# Shaping a minibinder for a Diabrotica protein

The target is a cathepsin propeptide inhibitor domain-containing protein from the beetle Diabrotica. Its site combines helices with long loops bearing aromatic, polar and charged side chains.

Target sequence: MFYKYFLVFFAVYVMANAIALNDQEQFAEFKQKFQKSYESPEEDKNRFKIFQENLRKIEEHNKKYEKGETTYTMGINQFSDMSPEEWANKNHGYRPRPNHQ

Starting binder, a helical design of 93 residues: EEEEEEEEQEKLEFIQYIITLEWEDYSDEELKEIIFDALEDYLDRHPDMTDEEFEELIEEILQDGGLFLDEESAEILEEILEEFMEERRRRRQ

Backbone model:
Amino acid sequence: MFYKYFLVFFAVYVMANAIALNDQEQFAEFKQKFQKSYESPEEDKNRFKIFQENLRKIEEHNKKYEKGETTYTMGINQFSDMSPEEWANKNHGYRPRPNHQ
Amino acid sequence: EEEEEEEEQEKLEFIQYIITLEWEDYSDEELKEIIFDALEDYLDRHPDMTDEEFEELIEEILQDGGLFLDEESAEILEEILEEFMEERRRRRQ
Repeated sequence: MFYKYFLVFFAVYVMANAIALNDQEQFAEFKQKFQKSYESPEEDKNRFKIFQENLRKIEEHNKKYEKGETTYTMGINQFSDMSPEEWANKNHGYRPRPNHQ
Repeated sequence: EEEEEEEEQEKLEFIQYIITLEWEDYSDEELKEIIFDALEDYLDRHPDMTDEEFEELIEEILQDGGLFLDEESAEILEEILEEFMEERRRRRQ
């Protein structure tokens, strides 16, 4: 009886760790592909957290694509280590001209 | 190479303009008008842009929109961009 609960808790623990390791592998590939160089281990940890949040958004979107609810898939890009607020504040210079000159 | 960096920066700034609009302040029809006008202005500034390059721009807008917009706004953006591409294709026939 009690060993059955142990096996369930162990399986959940193993699955949670496998998900985290997969995210870490993807983050390592992301950093290499986009040549990311963070200044400290603390920054690396913070960027990984943001990256994980963005991975979940990408995964959720791609599930909608599989259901036919969107027409395109998403992937990791050079901004996948940014929060929406940080990304929005990075560049501010575009100004459209008045309507059709 | 310097020219290519300037074009890439302009493209980034354009994409950010679209995505950082005050989406909650506008109706869907107002957003469509704003985004159509912005896309036409961008195309006017880049007369040498190929159809493939423009399709890549649209894909980049959708990628960043899916990442940085809430779900409802991202769906509206997708619909607006699909409608723009359909109208552009009809005009160029």

Nobody has measured binding here: every structure and outcome is a computer prediction. Each variant is compared with the reference, the best design so far, and every change is to the binder.

## The aromatic side chains and their neighbouring backbone

Q: Binder R45 lies against the like-charged target R97. Q63 hydrogen-bonds to the target backbone at T73 and G75, and F68 nestles among target F79, M82, S83, P84 and W87. Should we worry that R45E, Q63E and F68V might wreck binding?

A: Yes, binding is predicted to be far worse, and the binder has no reliable placement. Valine may be too small for phenylalanine's niche, and glutamate cannot donate hydrogen bonds as glutamine does, but this variant cannot apportion blame.

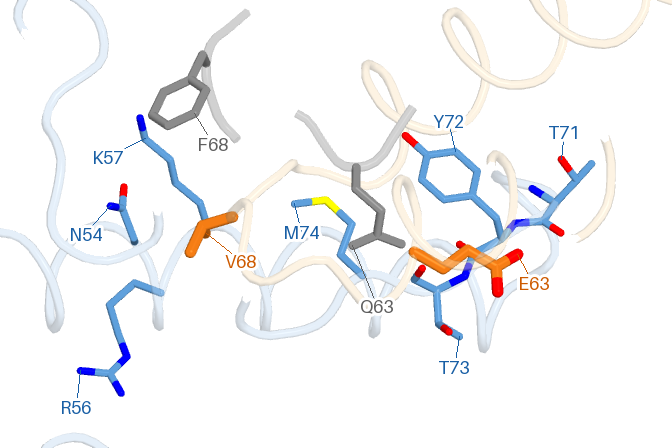
F68V and Q63E are laid onto the reference pose near target K57, Y72, T73 and M74, with old side chains gray, new ones orange and target residues blue. Only one of the repeated predictions is pictured each time, with dashes for its possible hydrogen bonds; the text counts only contacts that most of the models share.

Q: In binder helix 1, F14 rests on target Y94, while Q16 touches target W87 and N91 and hydrogen-bonds to the W87 backbone. D44, in helix 2, has no steady partner. Do F14V, Q16H and D44E leave binding intact?

A: Yes, and predicted binding improves, so this becomes the reference. H16 hydrogen-bonds to the target backbone at W87, A88 and K90 and lies against target W87 and H92. V14 only grazes target Y94, as E44 does target R97. Histidine's polar ring plausibly suits this exposed backbone, though its effect is not isolated.

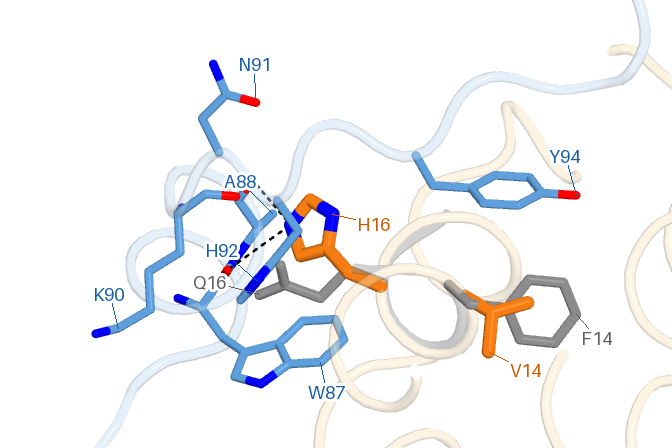
Q16H and F14V are shown with target W87, A88, K90, H92 and Y94.

## Around target T71, Y72 and F79

Q: L62, in binder helix 3, leans on target Y72, and E82, in helix 4, hydrogen-bonds to target T71. Is L62I with E82Q a gain, a loss or neutral for binding?

A: A predicted loss. Both positions keep their contacts, but binder H16 and Q63 lose hydrogen bonds to the backbone of target W87 and T73, respectively. Isoleucine branches close to the main chain and may nudge the fit.

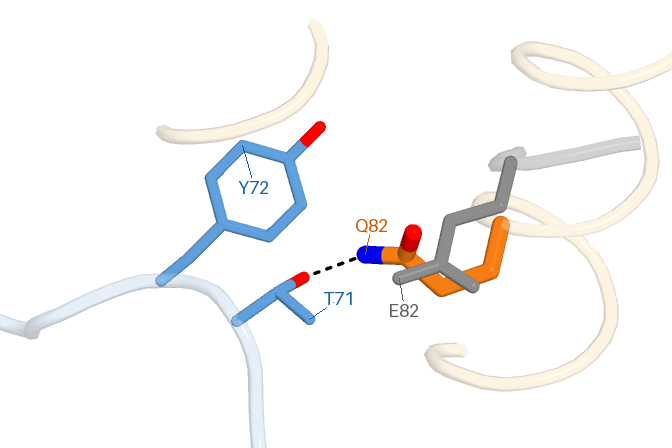
E82Q is shown beside target T71 and Y72.

Q: Binder Y17 lies on target Y94 and P96, while Q63 touches target M74 and bonds to the backbone on either side. Judge Y17N with Q63F: does binding drop?

A: Yes, it is predicted to drop steeply, with no trustworthy complex to inspect. Losing an aromatic surface at 17, losing side-chain hydrogen bonds at 63, or both could be responsible.

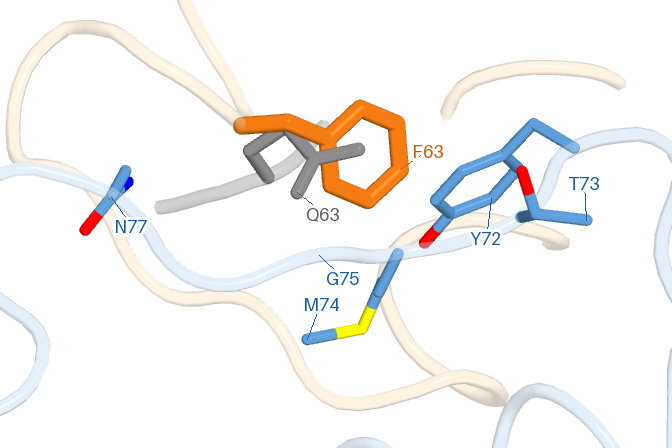
Q63F is laid onto the reference pose beside target T73, M74 and G75.

Q: In binder helix 3, E59 has no steady contact, while D64 hydrogen-bonds to target N77 and sits against target F79 and W87. Would you expect E59L and D64L to loosen the hold?

A: No, the modelled hold tightens, and both changes join the reference. L59 meets target Y72, and L64 lies on target F79 and W87. Leucines probably suit these rings better than carboxylates, which are costly to bury. The gain comes despite losing the N77 bond and binder Q63's bond to target G75.

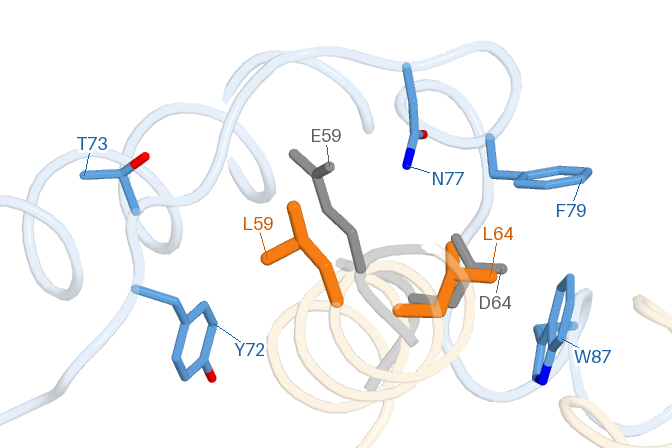
D64L and E59L are shown with target Y72, N77, F79 and W87.

Q: In binder helix 4, E79 makes no lasting contact and E82 bonds to target T71. Should E79R with E82N make us fear for binding?

A: No, binding is expected to improve, and both are carried forward. N82 keeps the hydrogen bond, R79 finds no partner, and binder E75 loses a salt bridge to target K64. These contacts do not explain the gain.

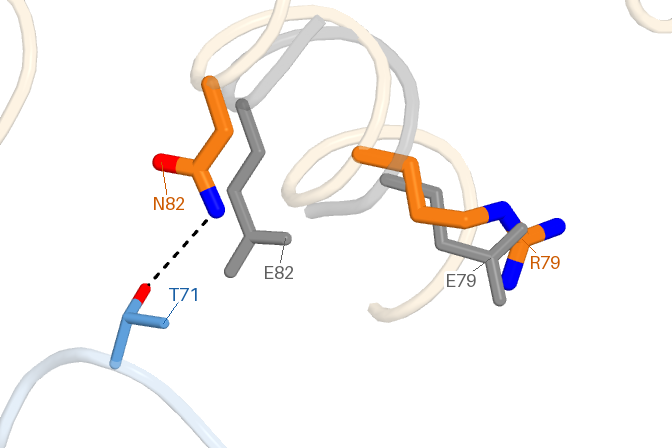
E82N and E79R are shown with target T71.

Q: Binder L62 touches target Y72 and bonds to it through its own backbone, while F68 fills the niche by target F79 and W87. Does binding survive L62I with F68M?

A: No, predicted binding is badly impaired, and no dependable pose emerges. Flexible methionine may be a poor substitute for a flat ring, although L62I also features in an earlier loss.

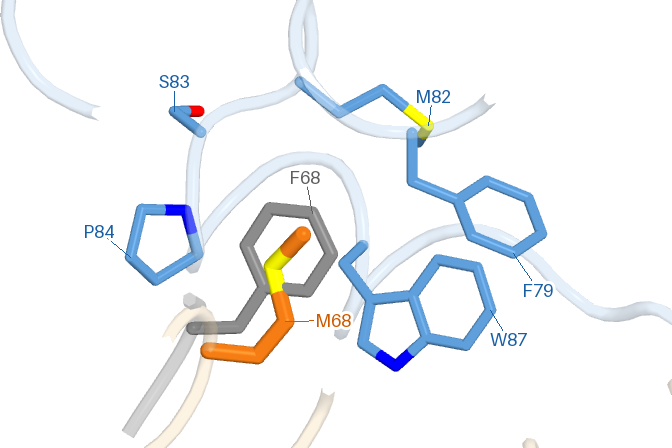
F68M is shown among target F79, M82, S83, P84 and W87.

## The faces of target Y94 and Y72

Q: Binder V14 now rests on target Y94, and D70, in a binder loop, has no steady contact. How would you label V14F with D70P: gain, loss or neutral?

A: Neutral in the prediction, so the reference stays. F14 touches the same tyrosine and P70 engages nothing. Position 14 seems to accept either hydrophobic side chain.

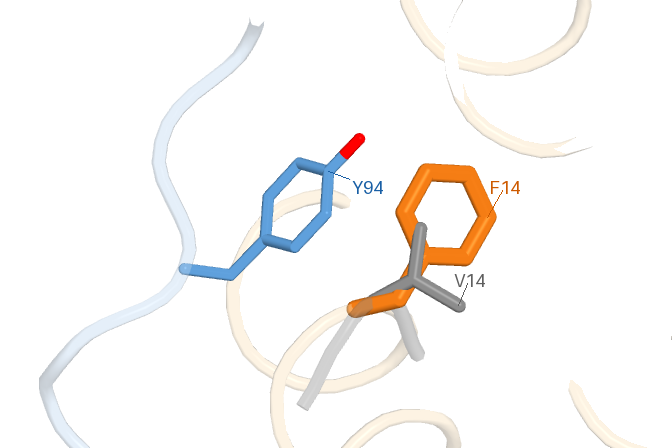
V14F is shown against target Y94.

Q: Binder L12 contacts target F79, I19 brushes target W87, and L62 lies on target Y72. Does binding fall with L12I, I19V and L62Q?

A: No, computed binding holds about steady, and the changes are not kept. Each new side chain rests on the same partner, though binder T20 leaves target A88. Glutamine's methylene groups can apparently stand in for leucine here.

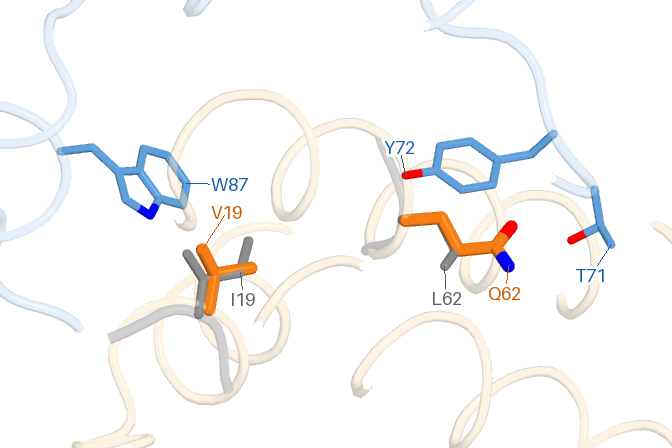
L62Q and I19V are shown with target T71, Y72 and W87.

Q: Binder V14 touches target Y94, while L59 and L62 both press on target Y72. Would V14A, L59S and L62A loosen the grip?

A: Yes, the predicted grip loosens greatly. A62 keeps its contacts, but A14 scarcely reaches target Y94, S59 leaves target Y72, and binder Q63 loses its bond to target T73. Together, the smaller side chains probably cover too little of the tyrosines.

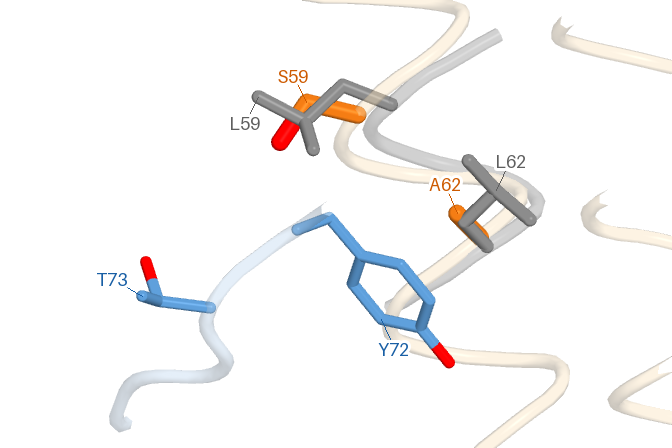
L62A and L59S are shown beside target Y72 and T73.

Q: In binder helix 2, D37 skims target H100, while D41 hydrogen-bonds to target Y94 and forms a salt bridge with target R97. Is D37P with D41E cause for worry?

A: No, predicted binding is about the same, and the reference stands. P37 has no steady contact. E41 keeps the hydrogen bond and touches R97 without the salt bridge, suggesting that this bridge is dispensable.

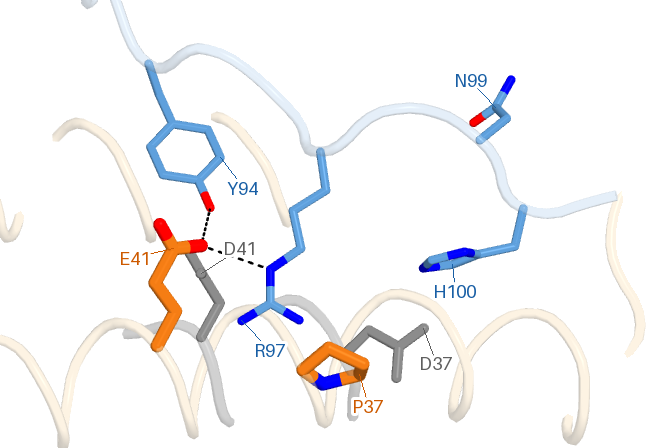
D41E and D37P are shown with target Y94, R97 and H100.

Q: Binder I61 and I76, in helices 3 and 4, have no steady target contact, while L62 sits on target Y72. Do I61T, L62Q and I76L preserve binding?

A: Yes, and modelled binding improves, making this the reference. Q62 keeps leucine's packing and backbone bond, while T61 and L76 gain no partners, so the contacts offer no explanation. Since L62Q also appears in a neutral variant, the other changes may matter through the binder's own fold.

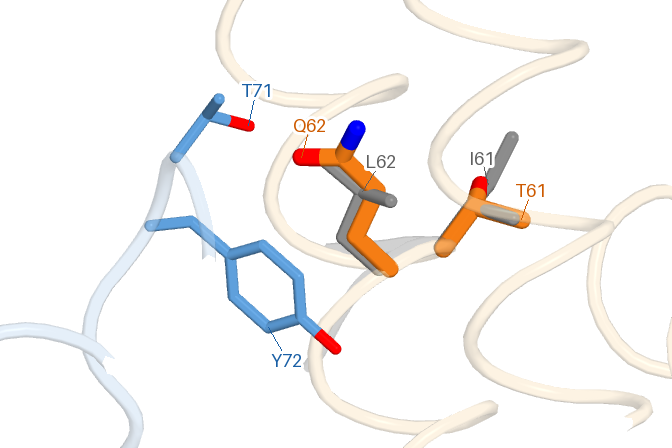
L62Q and I61T are shown near target T71 and Y72.

## The charges around target R97

Q: Binder E7, in helix 1, has no target partner, and R45 now hydrogen-bonds to the backbone of target R95. Gain, loss or neutral for E7K with R45E?

A: Neutral, as computed, and neither is kept. K7 stays unengaged. E45 forms a salt bridge with target R97 while binder D41 and E44 lose theirs, so the acids may simply be trading a partner.

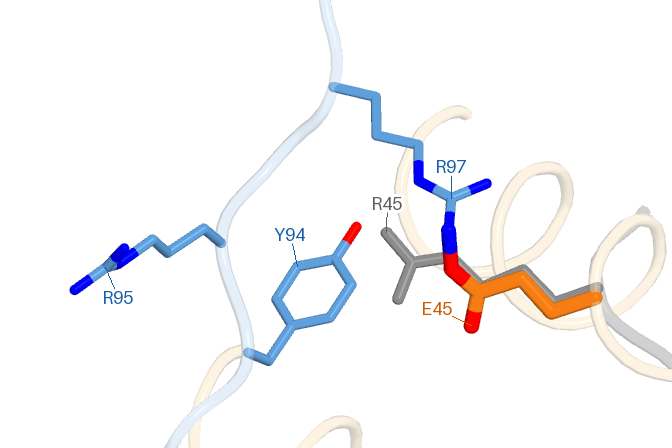
R45E is shown with target Y94, R95 and R97.

Q: Binder I19 rests on target W87, and R45 bonds to target R95. Judge I19V with R45E: does binding decline?

A: No, it is predicted to stay level, leaving the reference in place. V19 still reaches W87, and E45 again pairs with target R97. This tolerance of R45E suggests that Q63E, F68V or both drive the first variant's loss.

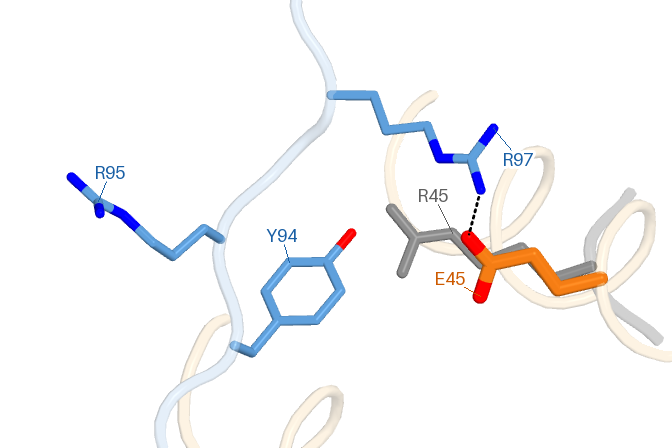
R45E is shown beside the target loop carrying Y94, R95 and R97.

## The surface between target N54 and W87

Q: Binder D37 grazes target H100, A38 touches target Y94, and L67, in helix 3, lies on target N54 and M74. Would you expect D37N, A38M and L67R to weaken the hold?

A: Yes, the computed hold weakens. R67 gains hydrogen bonds to target N54 and the M82 backbone, but leaves M74 and brings its positive charge close to target K57. N37 and M38 make no steady contact, and binder D41 loses its bonds to target Y94 and R97. Repulsion, a disturbed helix 2, or both may outweigh the new bonds.

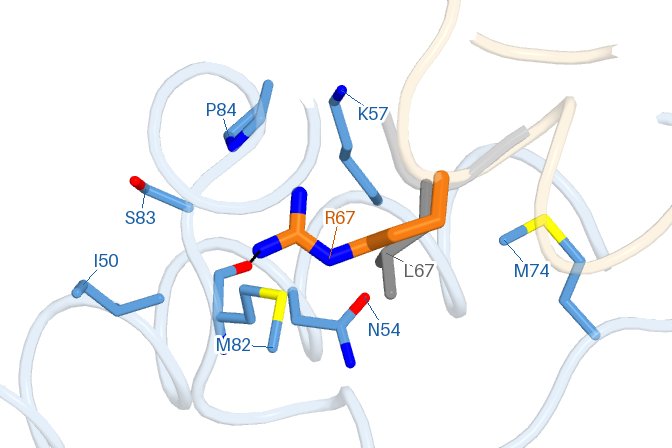
L67R is shown among target N54, K57, M74 and M82.

Q: Binder D41 links target Y94 and R97, and F68 sits among target F79, M82, P84 and W87. Should we fear that D41N with F68E spoils binding?

A: Yes, predicted binding is far worse, with no convincing placement. Burying a carboxylate in that largely nonpolar niche is a likely cause, though losing the charge at 41 may contribute.

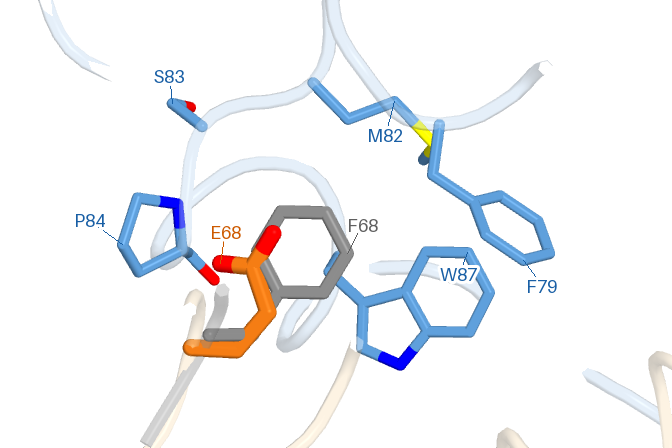
F68E is shown with target F79, M82, S83, P84 and W87.

Q: Binder Q62 contacts target Y72, L67 covers target N54 and M74, and F68 occupies the niche beside target W87. Do Q62G, L67Y and F68R leave binding intact?

A: No, binding is expected to suffer severely, and the pose is uncertain. Glycine may destabilize the helix, tyrosine may crowd its neighbours, and arginine puts charge where a ring sits in the reference. Their effects cannot be separated.

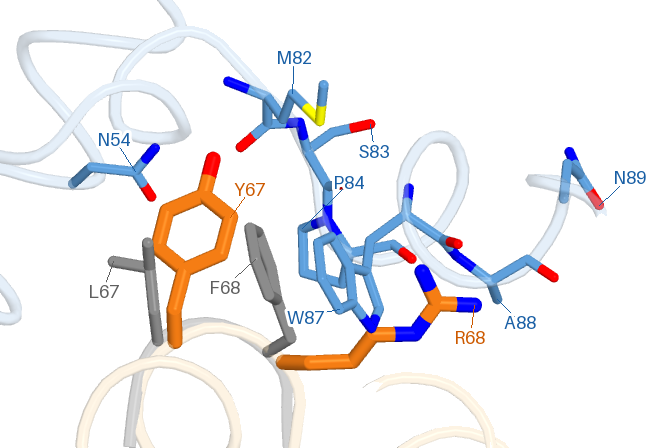
L67Y and F68R are laid onto the reference pose near target N54, M82, P84 and W87.

## The whole interface

The best design carries F14V, Q16H, D44E, E59L, I61T, L62Q, D64L, I76L, E79R and E82N. It is predicted to bind far better than the start, with a confidently modelled interface.

Final sequence: EEEEEEEEQEKLEVIHYIITLEWEDYSDEELKEIIFDALEDYLERHPDMTDEEFEELILETQQLGGLFLDEESAELLERILNEFMEERRRRRQ

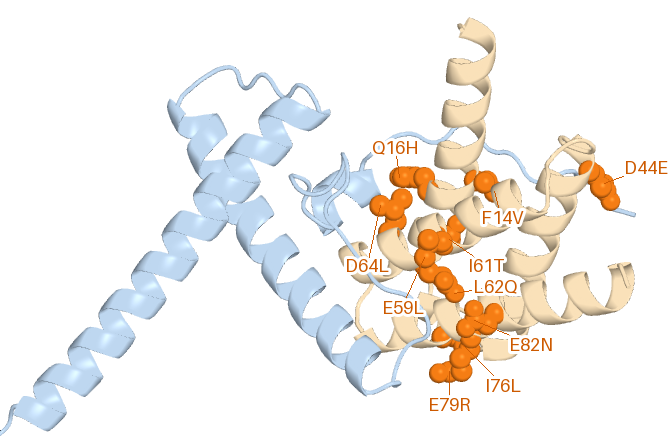
The final complex shows the target in pale blue and the binder in pale orange, with side chains that differ from the start as orange spheres.

What does this target want? The predictions favor hydrophobic cover for its rings: binder F68 and L64 against target F79 and W87, L59 on target Y72, and Y17 with valine or phenylalanine at 14 on target Y94. Binder L67 adds uncharged packing on target M74.

They also favor hydrogen-bonding side chains along the target's loops: binder H16 and Q63 for exposed backbone, E78 and N82 for target T71, and an acid at 41 for target Y94. Binder position 62 accepts leucine or glutamine, 19 accepts isoleucine or valine, and 45 accepts arginine or glutamate.

They discourage replacing binder F68 or Q63, shrinking 14, 59 and 62 together, putting isoleucine at 62, or placing a positive charge beside target K57. Each warning is an inference from variants with several changes, and the most repeated evidence supports keeping F68.